# Mutating a nanobody against the ribonuclease P protein

The target, the ribonuclease P protein component from the Parcubacteria group: MLAKKYRLAKEKDFKKIIASGRSFFSPSFRLRYLATNLDFSRLAVIVSAKISKKATVRNRLKRQMREIIRLNLKQIKPGYDILVYFKNQALGKDYHELEQEFISALKKLRLV

The starting binder, a 126-residue nanobody: QVQLQESGGGLVQAGGSLTLSCAVSGLISDDVFIGWFRQAPGKEREFVAAILLILGLKYYTDSVKGRFTISRDNAKNTVFLQMNSLKPEDTAVYYCAAQDGEYGNYSSDPNQYNYWGQGTQVTVSS

Co-folded model of the target and the binder:
């Protein structure tokens, strides 16, 4: 799946993004992002229990988004930490709709 | 409509402990902060701690680090402030506060919080 070096995992890194990062909103996502000194970007996918109480639904959304990220990773500008939050409207969208919306958001932010 | 109600205040001797509770209802999102603030007589409200509900990330003002712990119980929609090693200078009315809407940003500024409880008095005697 997505290689470990491209995953945000440490609490310290999350706290920096939450305290100092910028936000971008689309119908299906909230993106929080923060510039880093790394020569690559790292991403995390967040699905709240308020989106769905069913773990199977949340895990499916996470898997879909991680695949979208993996297949587009070469296009993503290096040097950013990015949190990808699902919003309720994501539940009604398929893989291609989510991919198009995600890439469009990244283009607007000049991260691709 | 977001509603907040604090409880658990009281009189305690220096070195003692208290747990404050904040019952929260009406939130439409967990991508928001719930904060604890306090106000001593003659002073402005000051930040104590905050928790980002969706990720459980916790933030503290320097003077309470190591002594106070913010936490939550999502099943009961309750946020807690465990206060240990209390000092007379912790004496204040403690307020629980919440951000408005679907999304919030970290802030220690009380003006960035839209909903407030009525407060609970904490008095720490020497």
């Amino acid at each position: 799946m997505l290689a470990k070096k491209y995953r945000l995992a440490k609490e310290k890194d999350f706290k920096k993004i939450i305290a100092s990062g910028r936000s971008f909103f689309s119908p299906s996502f909230r993106l929080r992002y923060l510039a880093t000194n790394l020569d690559f970007s790292r991403l995390a996918v967040i699905v709240s229990a308020k989106i769905s109480k069913k773990a199977t639904v949340r895990n499916r959304l996470k898997r879909q988004m991680r695949e979208i990220i993996r297949l587009n990773l070469k296009q993503i500008k290096p040097g950013y930490d990015i949190l990808v939050y699902f919003k309720n409207q994501a539940l009604g969208k398929d893989y291609h709709e989510l991919e198009q919306e995600f890439i469009s958001a990244l283009k607007k932010l000049r991260l691709v | 409509q977001v509603q907040l109600q604090e409880s658990g205040g009281g009189l305690v001797q220096a070195g003692g402990s208290l747990t404050l509770s904040c019952a929260v209802s009406g939130l439409i999102s967990d991508d928001v902060f719930i904060g604890w603030f306090r106000q001593a007589p003659g002073k402005e409200r000051e930040f104590v701690a905050a928790i980002l509900l969706i990720l459980g990330l916790k933030y503290y003002t320097d003077s309470v680090k190591g002594r106070f712990t913010i936490s939550r119980d999502n099943a009961k929609n309750t946020v807690f402030l465990q206060m240990n090693s209390l000092k007379p200078e912790d004496t204040a009315v403690y307020y629980c506060a919440a951000q408005d809407g679907e999304y919030g940003n970290y802030s220690s500024d009380p003006n960035q919080y839209n909903y407030w409880g009525q407060g609970t008095q904490v008095t720490v005697s020497s």

The site combined a helical stretch of the target, including Phe14, Lys15 and Ile18, with strands carrying Arg30, Arg32, Ile46 and Tyr85. The nanobody's CDR2 laid hydrophobic side chains against Ile18 and Ile46, while CDR1 and CDR3 met the arginines. Numbering is sequential along each chain, with no antibody scheme.

All structures and binding outcomes here were computed, and none was measured. At each step, a script mutated the working design, meaning the best one so far.

## Step 1: F33N, I54F and G104N

We began with F33N, I54F and G104N, one in each CDR, and the predicted effect on affinity was strongly detrimental. Binder Phe33 had rested on target Ile18, Ile54 on target Ile46, Ser48 and Tyr85, and the backbone of Gly104 had hydrogen-bonded to both target arginines. Lost hydrophobic contact or added bulk could have been responsible, but the variant had no reliable pose to examine. We kept the starting design.

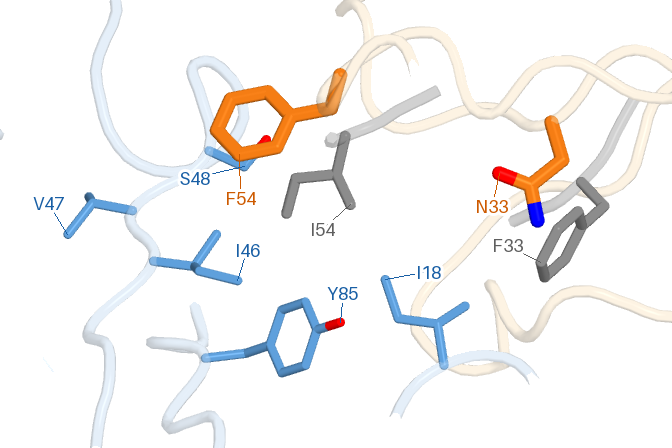
I54F and F33N near target Ile18, Ile46 and Tyr85, with old side chains gray, new ones orange and target residues blue. The close-ups each come from a single predicted structure, whose polar contacts are dashed; the text follows the consensus of the predictions, so the two can differ.

## Step 2: D30Q, L57K and Y103L

Together, D30Q, L57K and Y103L greatly destabilized the modelled complex and were discarded. Binder Asp30 had hydrogen-bonded to target Ser48, Leu57 had lain against target Glu11, Phe14, Lys15 and Ile18, and Tyr103 against target Phe25, Arg30 and Lys87. A lysine seems ill suited to the partly hydrophobic spot that Leu57 filled, though with the pose uncertain we could not single it out.

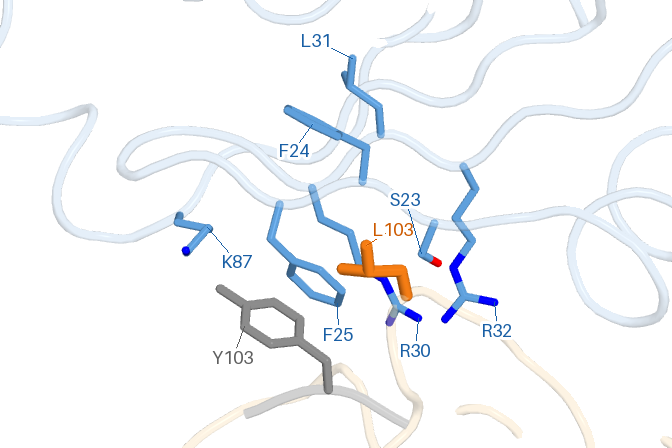
Y103L near target Phe25, Arg30 and Lys87, with the variant laid onto the earlier pose.

## Step 3: L53V

Predicted affinity after L53V stood above that of the working design. Neither leucine nor valine at this CDR2 position touched the target consistently, so contacts did not explain the gain. The smaller, branched side chain may have helped position its neighbours. We carried Val53 forward.

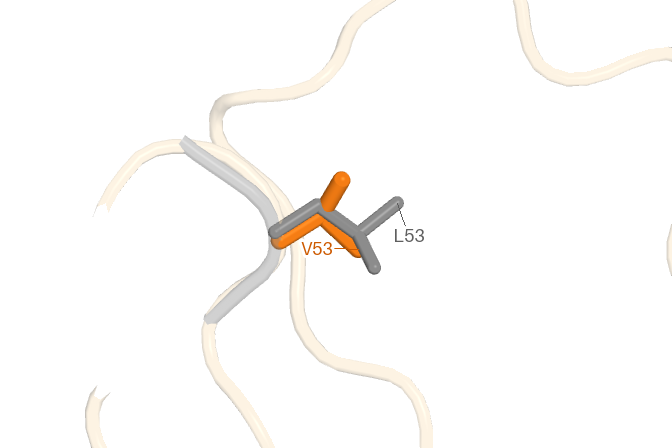
L53V, with no target residue close enough to draw.

## Step 4: G104S

The expected effect of G104S on affinity was detrimental, so we set it aside. At this CDR3 position, serine made the same backbone hydrogen bond to target Arg32 as glycine had, which left the decline unexplained.

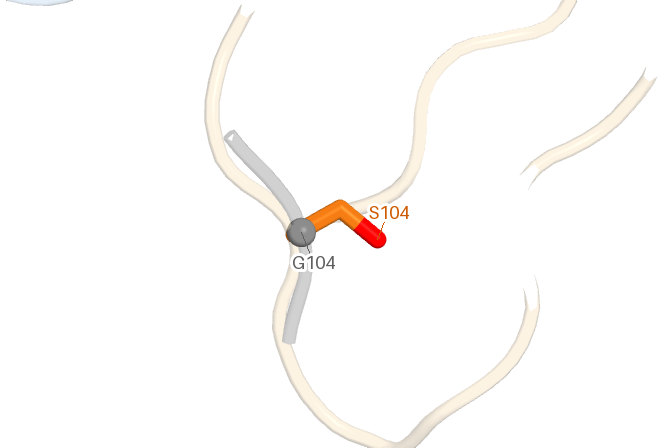
G104S, with no target residue near enough to show.

## Step 5: Y103T, G104S and D109N

The combination of Y103T, G104S and D109N stabilized the predicted complex and became the working design. Binder Tyr103 had packed against target Phe25 and Arg30, whereas threonine only grazed Arg30. Ser104 kept the backbone bond to target Arg32, and position 109 made no lasting contact before or after.

Around them, contacts shifted. The backbones of binder Gly101 and Glu102 gained hydrogen bonds to target Arg30, and binder Asn105 traded its bond to Arg30 for packing on target Ile18. Binder Tyr59 lost its bond to the target's Lys15 backbone, and Tyr106 left target Ala19. Perhaps CDR3 had settled into a better fit. Since G104S alone had scored worse, its companions evidently mattered, but we could not divide the credit.

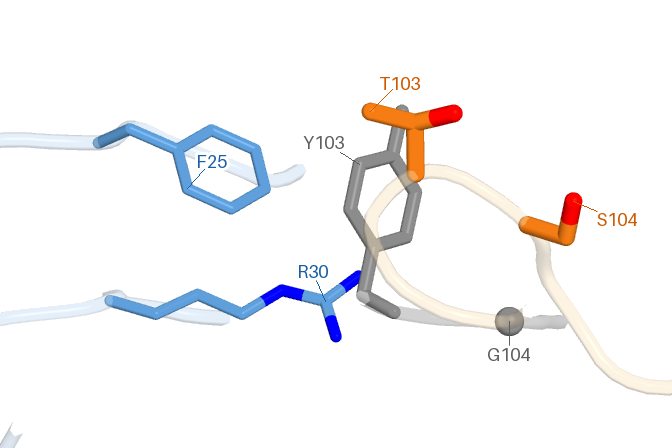
Y103T and G104S near target Phe25 and Arg30, with the old binder laid onto the new pose.

## Step 6: I54Q, G101T and Y106L

With I54Q, G101T and Y106L, computed affinity fell far below that of the working design, and we dropped all three. Binder Gln54 still met target Ile46, Ser48 and Tyr85, but brought a polar amide to a largely hydrophobic patch. Thr101 lost glycine's backbone bond to target Arg30. Tyr106 had packed on target Ile18 and bonded to it backbone to backbone, whereas leucine lay on Ala19. Binder Leu55 and Asn105 also left Ile18. Despite new hydrogen bonds elsewhere, uncovering that isoleucine may have been costly.

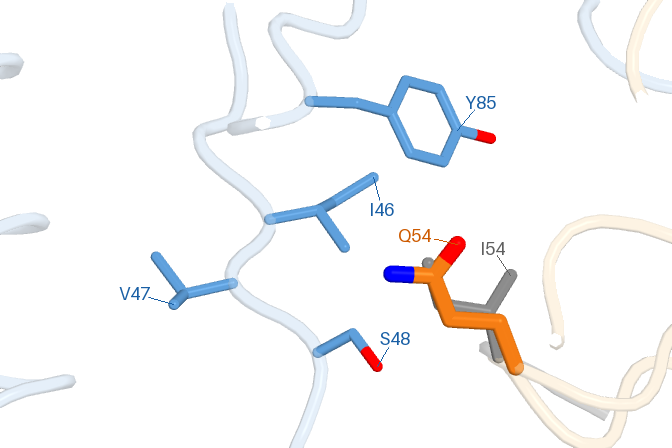
I54Q beside target Ile46, Ser48 and Tyr85.

## Step 7: Q99K

For Q99K, the predicted effect on affinity was beneficial, and we kept it. This CDR3 position had no persistent target contact with either side chain, and binder Gly101 actually lost its bond to target Arg30. The contacts offered no reason for the improvement.

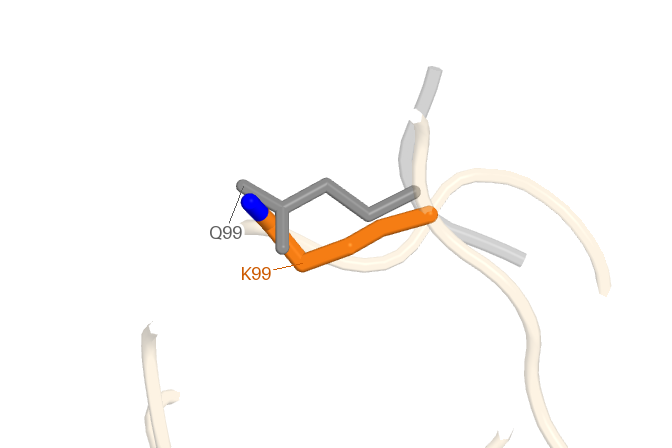
Q99K, with no target residue within drawing range.

## Step 8: Y59D

Y59D destabilized the modelled complex and was not retained. In CDR2, Tyr59 had packed on target Lys15. Aspartate made no steady contact, and binder Leu57 lost Lys15 too, although Gly101 regained its bond to target Arg30. An acid near a lysine sounds attractive, but the ring's contact was apparently worth more.

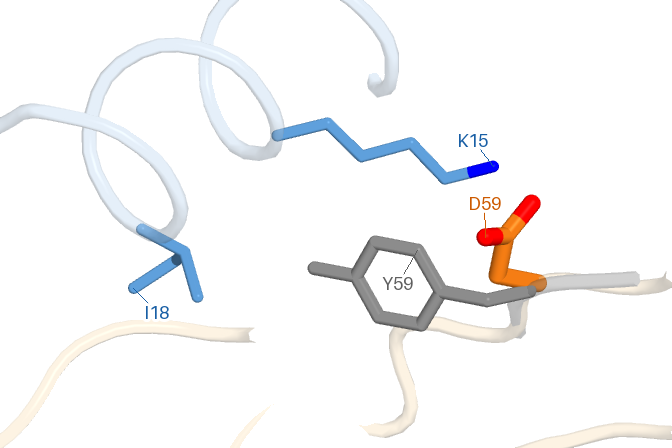
Y59D near target Lys15 and Ile18.

## Step 9: I28T

Expected affinity after I28T stood about level with that of the working design, which we left unchanged. In CDR1, Ile28 had only brushed target Lys50, and threonine made no regular contact, so there was probably little to lose.

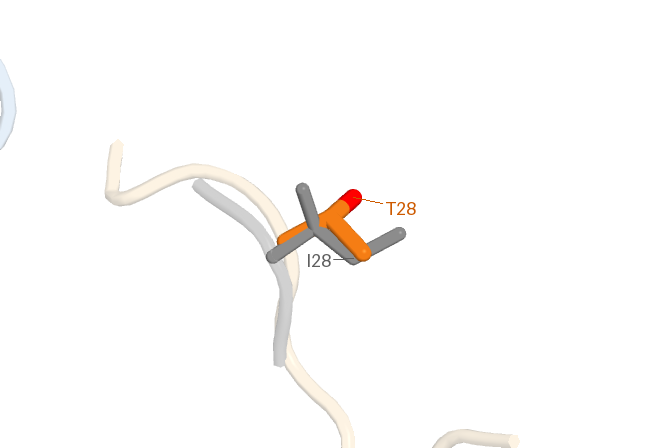
I28T, with no target residue close enough to draw.

## Step 10: L52F, L55Q and N105V

The computed effect of L52F, L55Q and N105V on affinity was severely detrimental, and none was kept. All three original binder residues had touched target Ile18, with Leu55 also reaching Ile46 and Asn105 hydrogen-bonding to the target backbone. Adding bulk at 52, polarity at 55 and a nonpolar group at 105 may have disrupted this cluster, but no dependable pose emerged to show it.

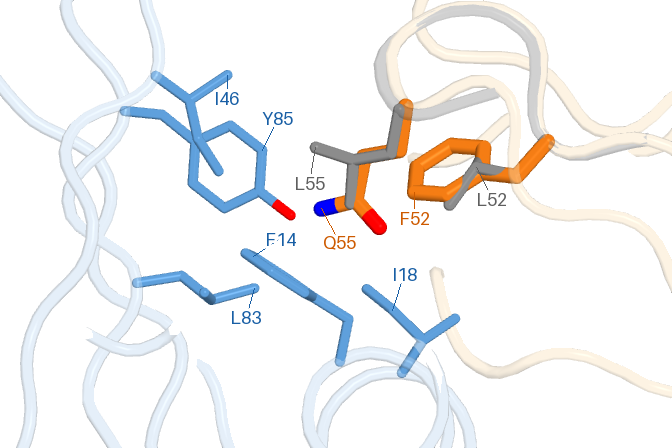
L55Q and L52F near target Phe14, Ile18 and Ile46, with the variant laid onto the earlier pose.

## Step 11: N105V

On its own, N105V destabilized the predicted complex, so the asparagine stayed. It had packed on target Ile18 and Ala19 and hydrogen-bonded to the backbone of Ala19 and Gly21. Valine kept only the Ala19 packing. The likely lesson was that exposed backbone at the end of a helix wants a polar partner. The decline was smaller than in step 10, suggesting that the CDR2 mutations had added harm there.

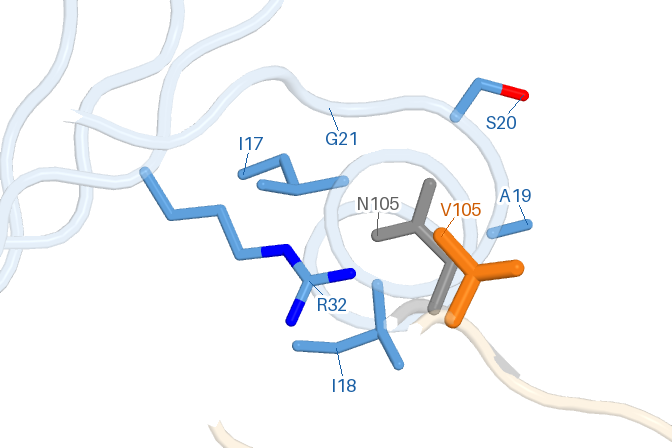
N105V beside target Ile18, Ala19 and Gly21.

## Step 12: G101R

Modelled affinity after G101R stood below that of the working design, and we retained glycine. By now the binder's Gly101 backbone was bonding to target Arg32. Arginine had no stable contact, and a new backbone bond from binder Leu27 to target Lys50 did not appear to compensate. Threonine had also lost contact here, so a side chain may hinder the loop's approach, with positive charge a possible further burden.

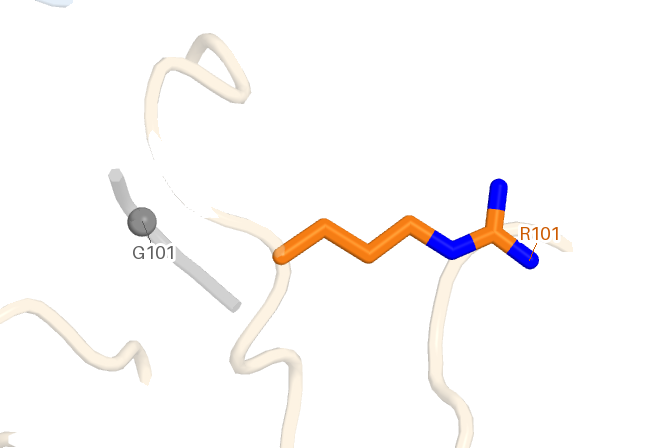
G101R, with the old binder laid onto the new pose and no target residue close enough to draw.

## Step 13: I28M

I28M had essentially no predicted effect on affinity, and isoleucine remained. Like threonine, methionine gave up the faint contact with target Lys50, again suggesting that this binder position contributed little.

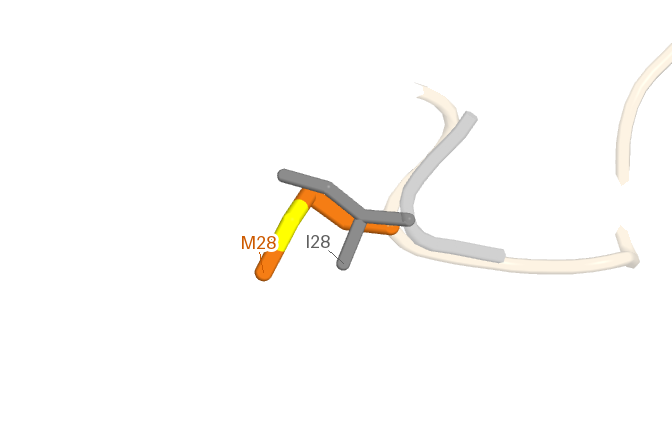
I28M, with no target residue near enough to show.

## Step 14: Y59T

Y59T destabilized the computed complex and was set aside. Threonine scarcely reached target Lys15, where the binder's tyrosine had packed, though Gly101 again recovered its bond to target Arg30. Both a neutral and an acidic short side chain had now fallen behind, pointing to lost reach and surface as the shared cause.

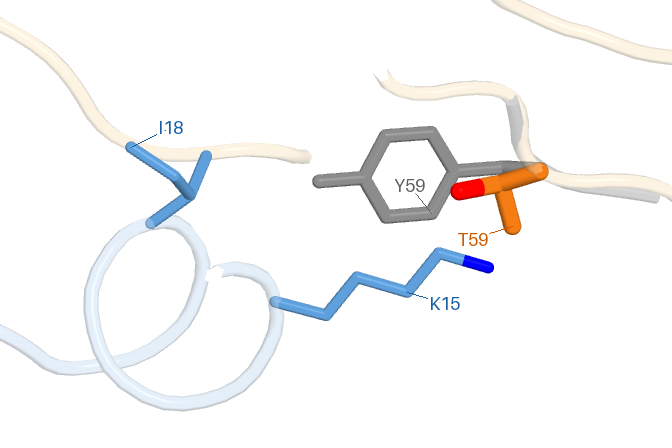
Y59T near target Lys15 and Ile18.

## Step 15: Y106P

Predicted affinity after Y106P stood below that of the working design, so we kept tyrosine. Proline packed on target Ile18 and Ala19, but the backbone hydrogen bond to Ile18 disappeared, plausibly because proline has no amide hydrogen to donate. Binder Phe33 and Asn105 also came off Ile18. Leucine had lost the same bond in step 6, so the aromatic side chain may help hold the backbone in place.

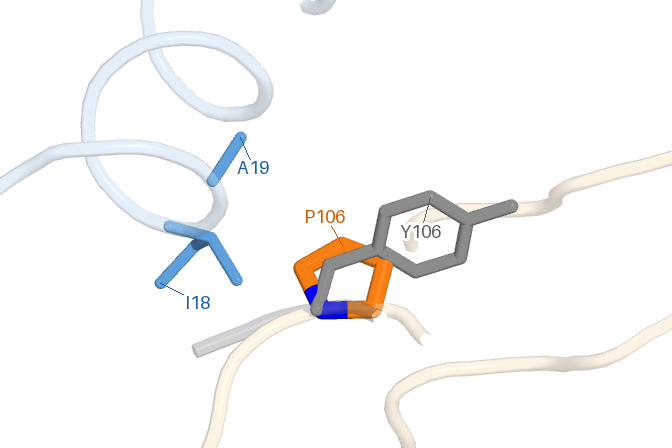
Y106P against target Ile18 and Ala19.

## Step 16: I28V, I54N and Y59D

The expected effect of I28V, I54N and Y59D on affinity was strongly detrimental. The variant had no trustworthy pose and was discarded. Binder position 28 had tolerated other changes, while Y59D had already been unfavorable alone. Replacing hydrophobic Ile54 with an amide next to target Ile46 and Tyr85 may have deepened the loss, though that mutation was never isolated.

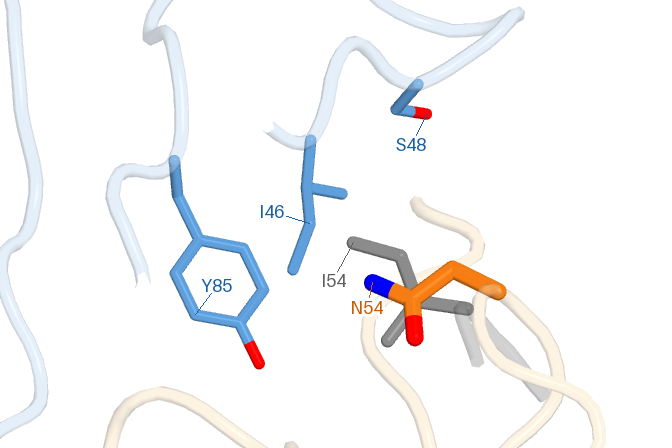
I54N beside target Ile46, Ser48 and Tyr85.

## The final design

The best design came from step 7 and carried L53V, Q99K, Y103T, G104S and D109N. It was predicted to bind far better than the start, with a confidently modelled interface.

Its sequence: QVQLQESGGGLVQAGGSLTLSCAVSGLISDDVFIGWFRQAPGKEREFVAAILVILGLKYYTDSVKGRFTISRDNAKNTVFLQMNSLKPEDTAVYYCAAKDGETSNYSSNPNQYNYWGQGTQVTVSS

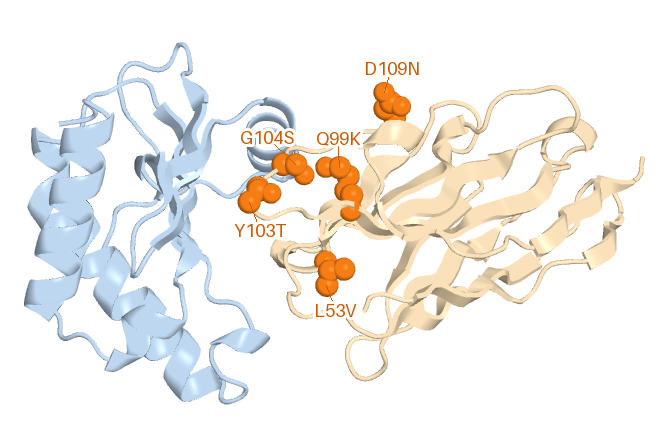
The final complex, with the target pale blue, the binder pale orange and side chains that differ from the start as orange spheres.

## What this target wants

The predictions favored hydrophobic cover for the target's Phe14, Ile18, Ile46 and Tyr85, supplied by binder Phe33, Leu52, Ile54, Leu55 and Leu57. Every variant that altered these fared far worse, though always with several mutations at once. The predictions also preferred tyrosine at binder 59 against target Lys15, tyrosine at 106 against Ile18, and asparagine at 105 for the backbone of Ala19 and Gly21.

On the polar side, the favored design offered target Arg30 and Arg32 the backbone of binder Gly101, Glu102 and Ser104. Binder Asp31 formed a salt bridge with Arg30, and Asp30 bonded to target Ser48. Binder position 28 was tolerant, and positions 53 and 99 brought predicted gains without steady target contact.

The models argued against short side chains at 59, arginine at 101, valine at 105, proline at 106 and, less directly, polar or bulkier replacements in the hydrophobic cluster.